# A helical minibinder against a TIGR00153 family protein

The starting design is a 63-residue minibinder that lays two helices across a mostly helical face of a TIGR00153 family protein from Gammaproteobacteria. Every structure and outcome here is a computed prediction, not a laboratory measurement.

Target sequence: MIGSDLLKVFASSPIKPLQQHMECVHDCAATLHDFIAAALQQDWDLAKIHLDQIIKLECAADDLKRDIRLHLPNSLFMPIARGDLLSLLTIQDKIAGKAKHISSLIWSRRMLIPKEIASDYAAFMNRSIDASEQAKQAIAKLDSLVSSGFRGKTVEVISSIIMALDNLERDTDKMHIAIRNLIHKIEKTLDPIDVIFLYKIIDWTAELADRAQHVGYRLESLLAQ

Starting binder: MRRRSSDGDTEELRLRLKIAARAIERIERKQRKDAAIGRTDPESQRELDEFLAIFRRIAAELD

A model of the two together, with the target as the first chain:
């Protein structure tokens, strides 16, 4: 009855399906915390359990995205244009896809993350997941923006949430640079193919954060219109 | 004949103008960071152009 439930949600609020999608996307990204912890312990059986959960959540998010695209009403609701909702949906979905790509690559290669960077990488991943949480909080406020008629106080609340994403961006940019510098110090002691994929997962972790932050920045477009 | 908006309409336009200006600054800052590492993102330019159009439209309404 997923399609029937989605139609009921659209009838009460056109924003609820977008918010449900973002919740699923964040749950997917948040599972990376437990996946990385297992991978750093080289517990590949436990890591597989978390990978399977990430894949399940990514599939659920993709199904929600497809259902939203098929069932979004053609009639216009004044607060948010159909194109803007679809744009946010697309950007949100890329977060879950990146979480799946990171975890799948680490597990399939049984990647050994060097001890020299392990705690820094765990912290970097967790801060990138924090960006996804902040994006979820911003999207969660979108319904109150519509119900308040775009009043300045509600806009200021959402703007402050988006400004917190700027602080997270600063943190993840610093962590990204710091980890790349740590890898550079040790890379000649590692197999060159392993180094290539180590840099790839570091860069993909930065992309996870960037995609989450992009949700908030795209939401800012709606506030300005 | 001049169309007169209420004070509430003018304040709403000013708030939207401030939001657009902040977004423009953020996107330009991101573009400078990308350029420093030889990276370009065509999506960021499209978004910048969008906010510039919003800013110009609101500024014209306030004149």
């Amino acid at each position: 009855m997923i399609g029937s439930d989605l139609l009921k949600v659209f009838a009460s609020s056109p924003i609820k399906p977008l918010q449900q999608h973002m919740e699923c996307v964040h749950d997917c990204a948040a599972t990376l915390h437990d996946f990385i912890a297992a991978a750093l312990q080289q517990d590949w059986d436990l890591a597989k359990i978390h990978l399977d959960q990430i894949i399940k959540l990514e599939c659920a998010a993709d199904d929600l995205k497809r259902d939203i695209r098929l069932h979004l009403p053609n009639s216009l609701f004044m607060p948010i244009a159909r194109g803007d909702l679809l744009s946010l949906l697309t950007i949100q979905d890329k977060i879950a896809g990146k979480a799946k790509h990171i975890s799948s690559l680490i597990w399939s290669r049984r990647m050994l993350i060097p001890k020299e960077i392990a705690s820094d990488y765990a912290a970097f991943m967790n801060r990138s997941i924090d960006a996804s949480e902040q994006a979820k909080q911003a999207i969660a406020k979108l319904d109150s923006l519509v119900s308040s008629g775009f009043r300045g106080k509600t806009v200021e609340v959402i703007s402050s949430i988006i400004m917190a994403l700027d602080n997270l961006e600063r943190d993840t940019d610093k962590m990204h640079i710091a980890i790349r510098n740590l890898i550079h110090k040790i890379e000649k002691t590692l197999d060159p193919i392993d180094v290539i994929f180590l840099y790839k997962i570091i860069d993909w972790t930065a992309e996870l954060a960037d995609r989450a932050q992009h949700v908030g920045y795209r939401l800012e477009s709606l506030l300005a219109q | 004949m001049r169309r007169r908006s209420s004070d509430g309409d003018t304040e709403e336009l000013r708030l939207r103008l401030k939001i657009a200006a902040r977004a423009i600054e953020r996107i330009e800052r991101k573009q400078r960071k990308d350029a420093a590492i030889g990276r370009t993102d065509p999506e960021s330019q499209r978004e910048l152009d969008e906010f510039l159009a919003i800013f110009r439209r609101i500024a014209a309404e306030l004149d």

Residues numbered up to 63 belong to the binder, and all higher numbers to the target. On binder helix 1, L15 rests against target V155, while R16 and I19 meet the target's C-terminal end around A224. Further along, R22, R26, R29 and K33 face an acidic stretch made of target E220, D166, E169 and D173. Helix 2 sets E47, E50, F51 and I54 along the target surface from H214 to A224.

## Along the target's C-terminal helix

The first variant is E47→D/I54→M/E61→A. E47 hydrogen-bonds to target H214, I54 leans on A224, and E61 has no lasting contact. With these replacements, the binder is predicted to hold the target about as firmly as before. D47 keeps the hydrogen bond and pairs with R218, while M54 moves to S221, so similar side chains seem to do similar work. The template, meaning the best design so far, remains the starting one.

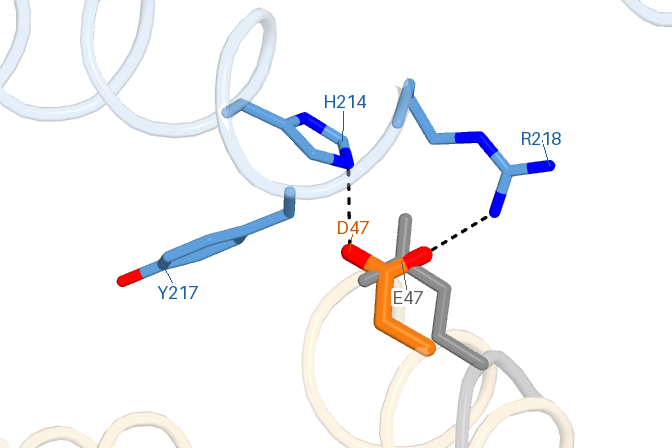
E47→D beside target H214, Y217 and R218, with the old side chain gray, the new one orange and target residues blue. Each close-up shows one of several predicted models, with close polar atoms joined by dashes; some don't hold up in repeat predictions, and the text doesn't count them.

In R16→E/F51→Y/R57→N, the original R16 hydrogen-bonds to the backbone of target Q225, F51 lies against E220 and S221, and R57 grazes Q225. In the modelled complex, this variant binds less favorably than the template. It cannot be placed reliably on the target. Reversing a charge near an acidic surface may hurt, but the three effects cannot be separated.

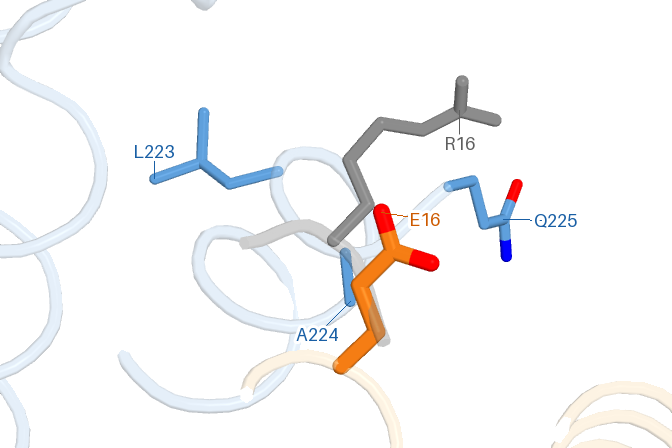
R16→E with target L223, A224 and Q225.

I37→T/E43→A/F51→M changes F51 again, along with two residues lacking steady contacts. The predicted effect on binding is neutral. M51 keeps the contact with target S221 but not E220, and salt bridges appear from K33 to D210 and from R39 to E207. An aromatic ring at position 51 seems dispensable in this combination.

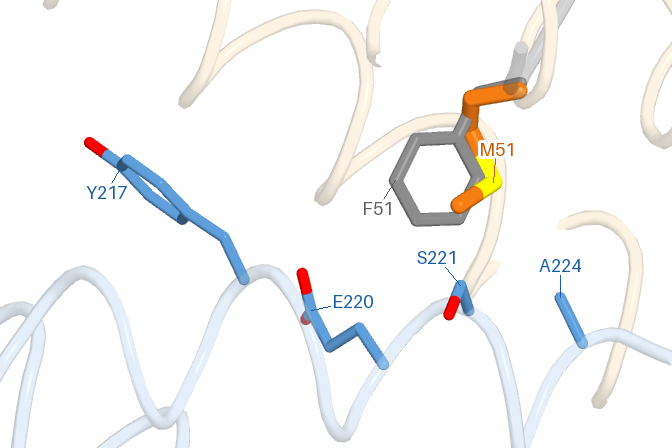
F51→M with target Y217, E220, S221 and A224.

A20→Q replaces an alanine that only brushes target A224. With it, the binder is expected to hold the target more firmly. Q20 hydrogen-bonds to both the side chain and the backbone of S221, and the binder shifts, forming salt bridges to D210, E207 and R218. Glutamine probably helps by reaching polar groups that alanine cannot engage. This variant becomes the template.

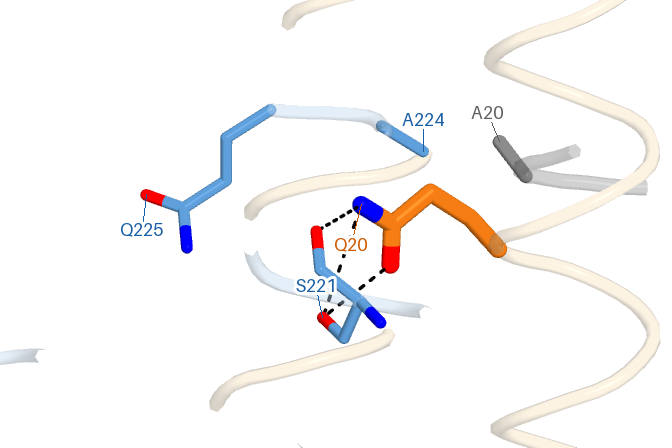
A20→Q with target S221, A224 and Q225.

A23→E alters another alanine, in light contact with target Y217 and S221. The variant is computed to bind less favorably than the template. E23 reaches Y217 but sits close to E220, which loses its salt bridge with binder R26. Repulsion between the two carboxylates is the likely cost.

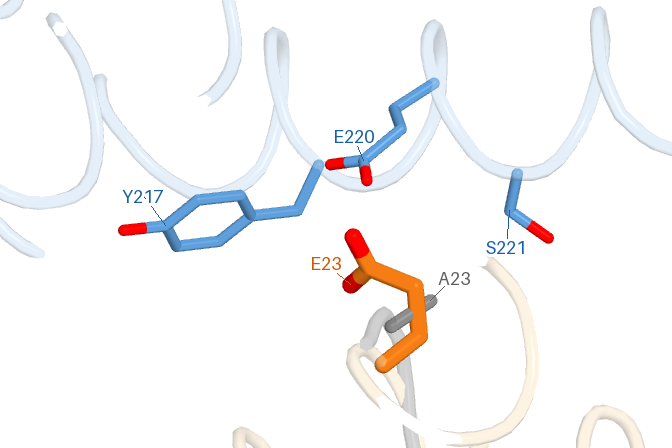
A23→E with target Y217, E220 and S221.

R16→K/A23→V/I27→L changes that same alanine, together with R16, which bonds to the backbone of target A224 and Q225, and I27, which touches Y217. The prediction is favorable, and all three are carried forward. K16 keeps the Q225 bond and adds contact with F150, V23 fits against E220 and S221, and L27 has no steady partner. Valine may fill the space without glutamate's charge, although no single replacement can take the credit.

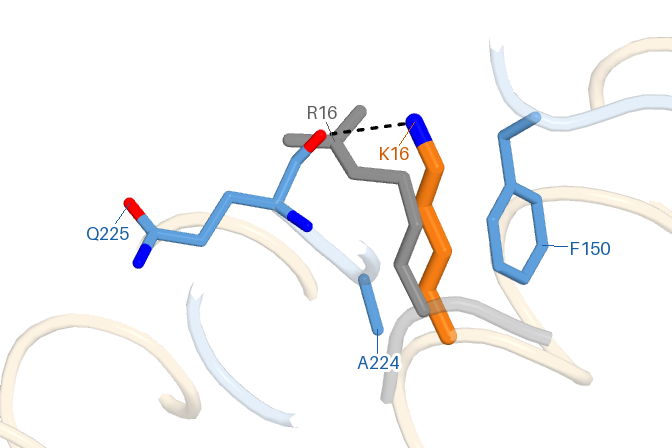
R16→K with target F150, A224 and Q225.

I54→L reshapes a side chain that now rests on target Q225. With it, the modelled binder holds the target far less firmly. L54 still touches Q225, so the local contacts do not explain the drop. On the other helix, however, E12, L15 and K16 all lose target F150, which may matter more.

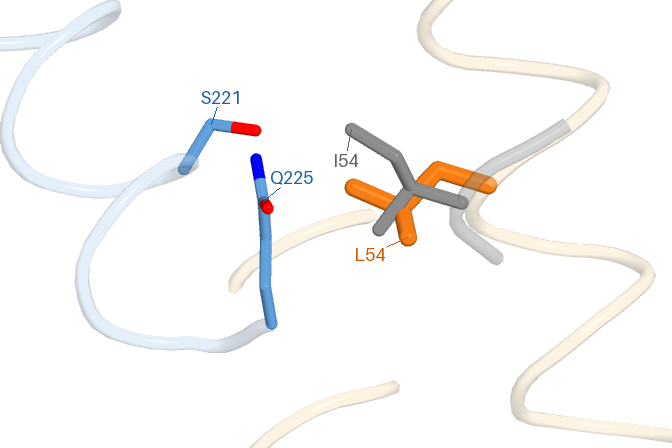
I54→L with target S221 and Q225.

I58→R replaces a residue that just skims target A224 and Q225. In the computed complex, this variant binds far less favorably than the template. R58 hydrogen-bonds to the backbone of S221, the binder shifts, and the same F150 contacts disappear. The new bond apparently comes at the expense of how helix 1 sits.

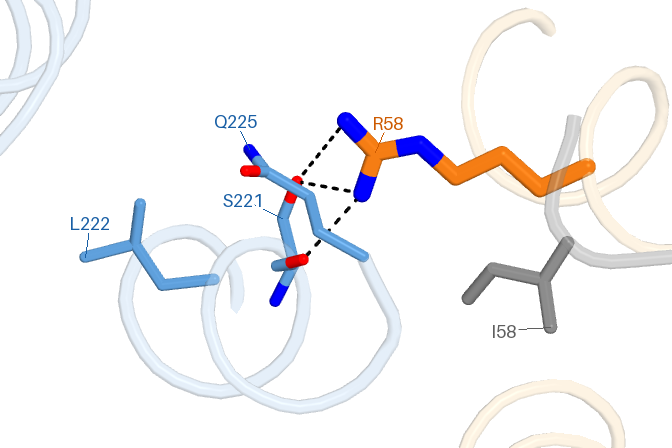
I58→R with target S221, L222 and Q225, the old binder laid onto the new pose.

## The acidic stretch and the helix 2 edge

In R2→K/K33→R/I37→R, the original R2 has no steady partner, K33 pairs with target D173 and D210, and I37 grazes D203. The predicted effect is favorable, and the variant becomes the template. R33 bridges E169 and D210, while R37 lies against H176 and also pairs with D210. K2 stays uninvolved, so the arginines facing acidic residues are the plausible source, though neither is tested alone.

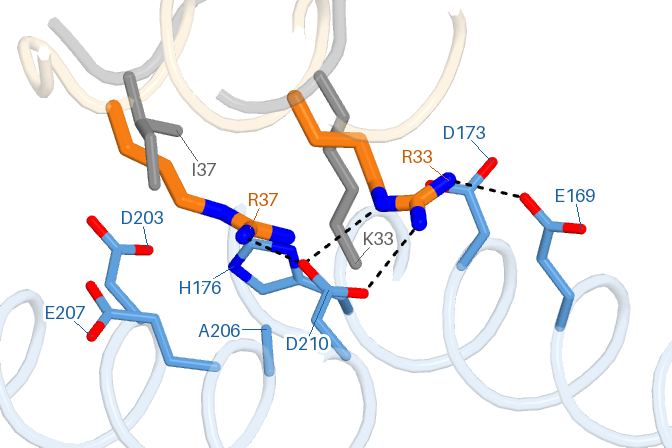
K33→R and I37→R with target residues including E169, D173, H176 and D210.

I58→R is now made on this template, where I58 still skims target A224 and Q225. The binder is predicted to hold the target much less firmly. R58 settles against Q225, the binder shifts, and F150 is again released. The repeat suggests that arginine here disturbs the seating of the binder.

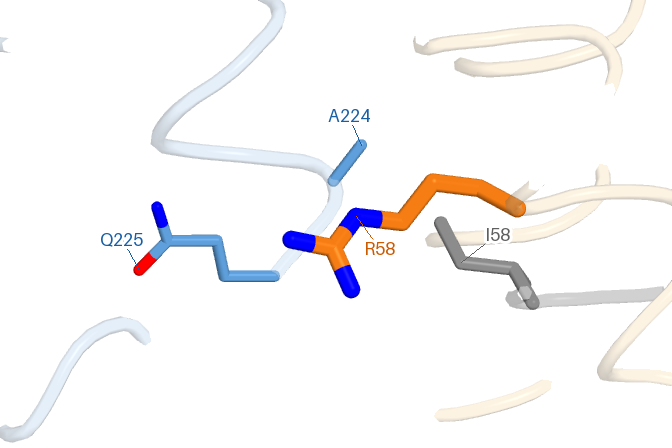
I58→R with target A224 and Q225.

R29→N replaces an arginine that forms a salt bridge with target E169. The modelled variant binds far less favorably than the template. N29 finds no lasting contact, presumably because it has neither the length nor the charge to engage E169.

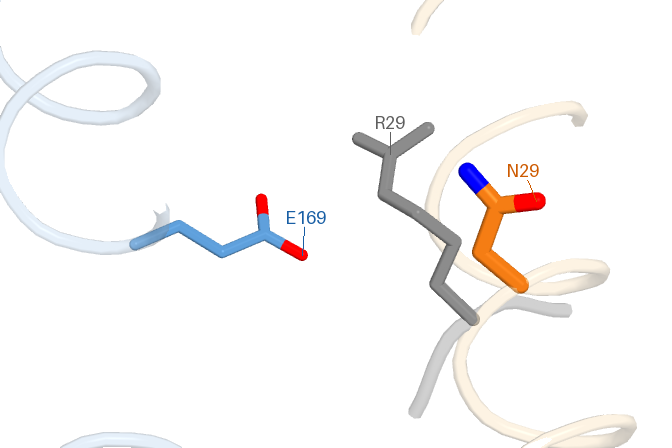
R29→N with target E169.

In R4→K/E47→N/F55→Y, only E47 starts with steady contacts, a hydrogen bond to target H214 and a salt bridge to R218. The prediction is strongly unfavorable. N47 still touches H214 but makes neither bond, and binder R37 loses its pairing with D210. Since aspartate is tolerated in the first variant, the missing negative charge is a reasonable suspect, although both variants carry other replacements.

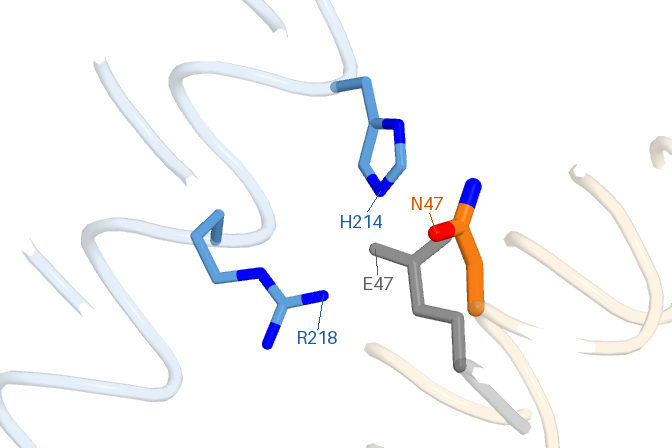
E47→N with target H214 and R218.

## The middle and N-terminal part of helix 1

R26→W replaces an arginine that pairs with target D166 and E220 and leans on Y217. With it, the binder is predicted to hold the target more firmly. W26 spreads across E169, Q213, H214 and Y217 and hydrogen-bonds to Q213. Its broad ring probably buries enough surface to outweigh the lost salt bridges. W26 joins the template.

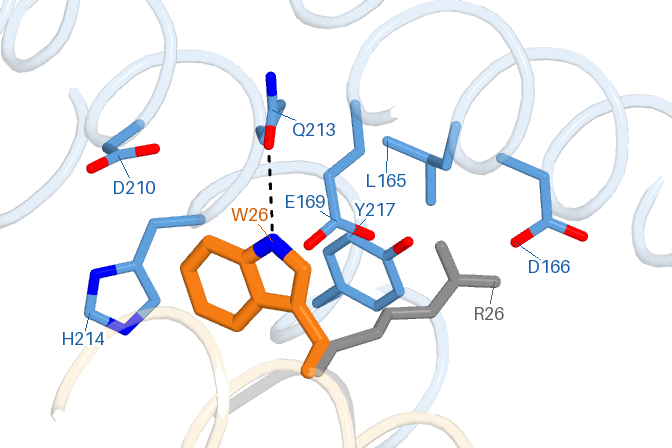
R26→W with target residues including D166, E169, Q213, H214 and Y217.

K16→L changes the lysine that touches target F150, A224 and Q225 and bonds to the Q225 backbone. The variant is computed to bind far less favorably than the template. L16 turns to V155, and E12, L15 and I19 lose F150. Unlike lysine or arginine, leucine has no side-chain hydrogen-bond donor, which may leave this end of the helix without its tether.

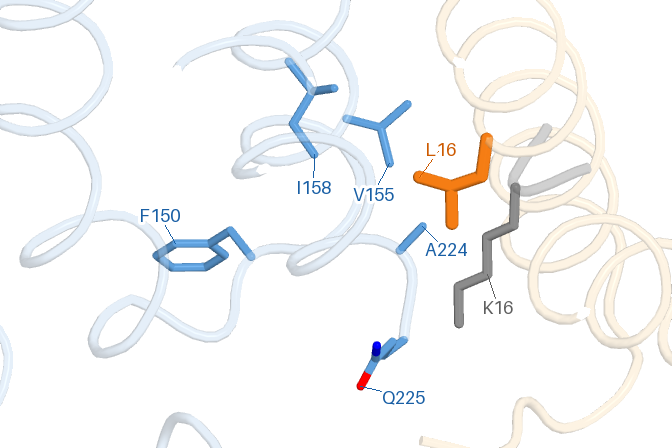
K16→L with target F150, V155, I158, A224 and Q225.

W26→R/E47→N/I58→R alters the tryptophan lying over target Q213 and Y217, the glutamate bonded to H214 and R218, and the isoleucine near Q225. The predicted effect is strongly unfavorable. No dependable arrangement of the complex emerges, so there are no new contacts to read. The result agrees with the earlier comparisons at all three positions.

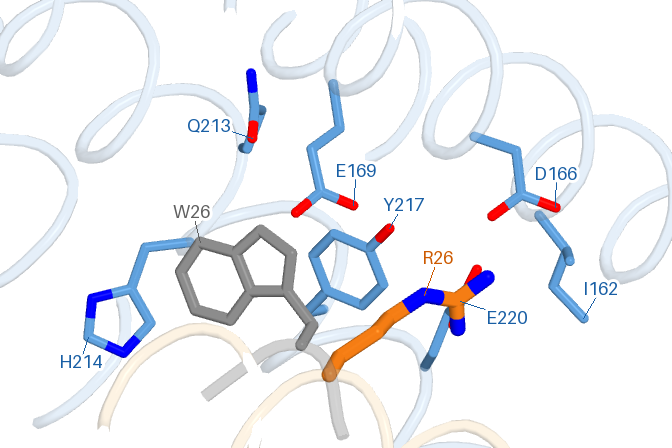
W26→R with target residues including D166, Q213, Y217 and E220, the variant laid onto the earlier design's pose.

I19→V shortens a side chain nestled among target F150, I162, E220 and A224. With it, the binder is expected to hold the target about as firmly. V19 gives up F150 but keeps the rest, suggesting that this particular contact with the ring is dispensable. The template keeps I19.

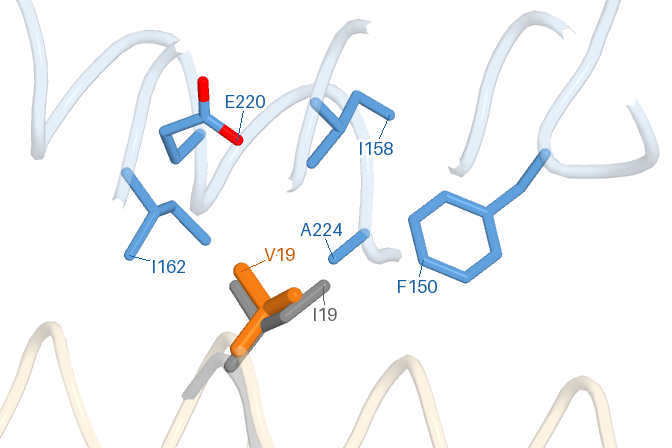
I19→V with target F150, I158, I162, E220 and A224.

## The whole interface

The best design carries R2→K/R16→K/A20→Q/A23→V/R26→W/I27→L/K33→R/I37→R. It is predicted to bind far better than the starting design, and its interface is modelled with confidence.

Final binder: MKRRSSDGDTEELRLKLKIQARVIEWLERKQRRDAARGRTDPESQRELDEFLAIFRRIAAELD

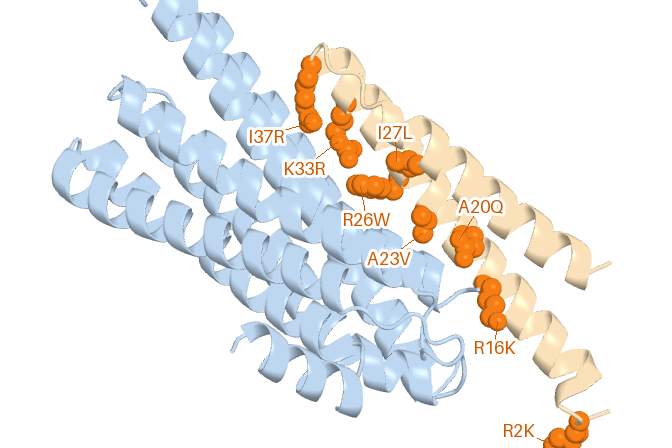
The final complex, with the target pale blue, the binder pale orange and the side chains that differ from the start as orange spheres.

The predictions favor a binder whose first helix matches three kinds of surface. Near target F150 and the C-terminus, they favor hydrophobic residues at 15 and 19, a long hydrogen-bond donor such as lysine at 16, and glutamine at 20 to reach S221. In the middle, they favor a small uncharged residue at 23 and tryptophan at 26. Opposite target E169 and D210, they favor long basic side chains at 29, 33 and 37, with the clearest evidence for R29. On helix 2, an acidic residue at 47 appears to suit target H214 and R218.

The same predictions argue against glutamate at 23, leucine at 16 or 54, asparagine at 29 and arginine at 58. Several of the largest predicted losses coincide with helix 1 letting go of target F150, even when the replacement lies on helix 2, so a new local contact should be weighed against what happens across the whole interface.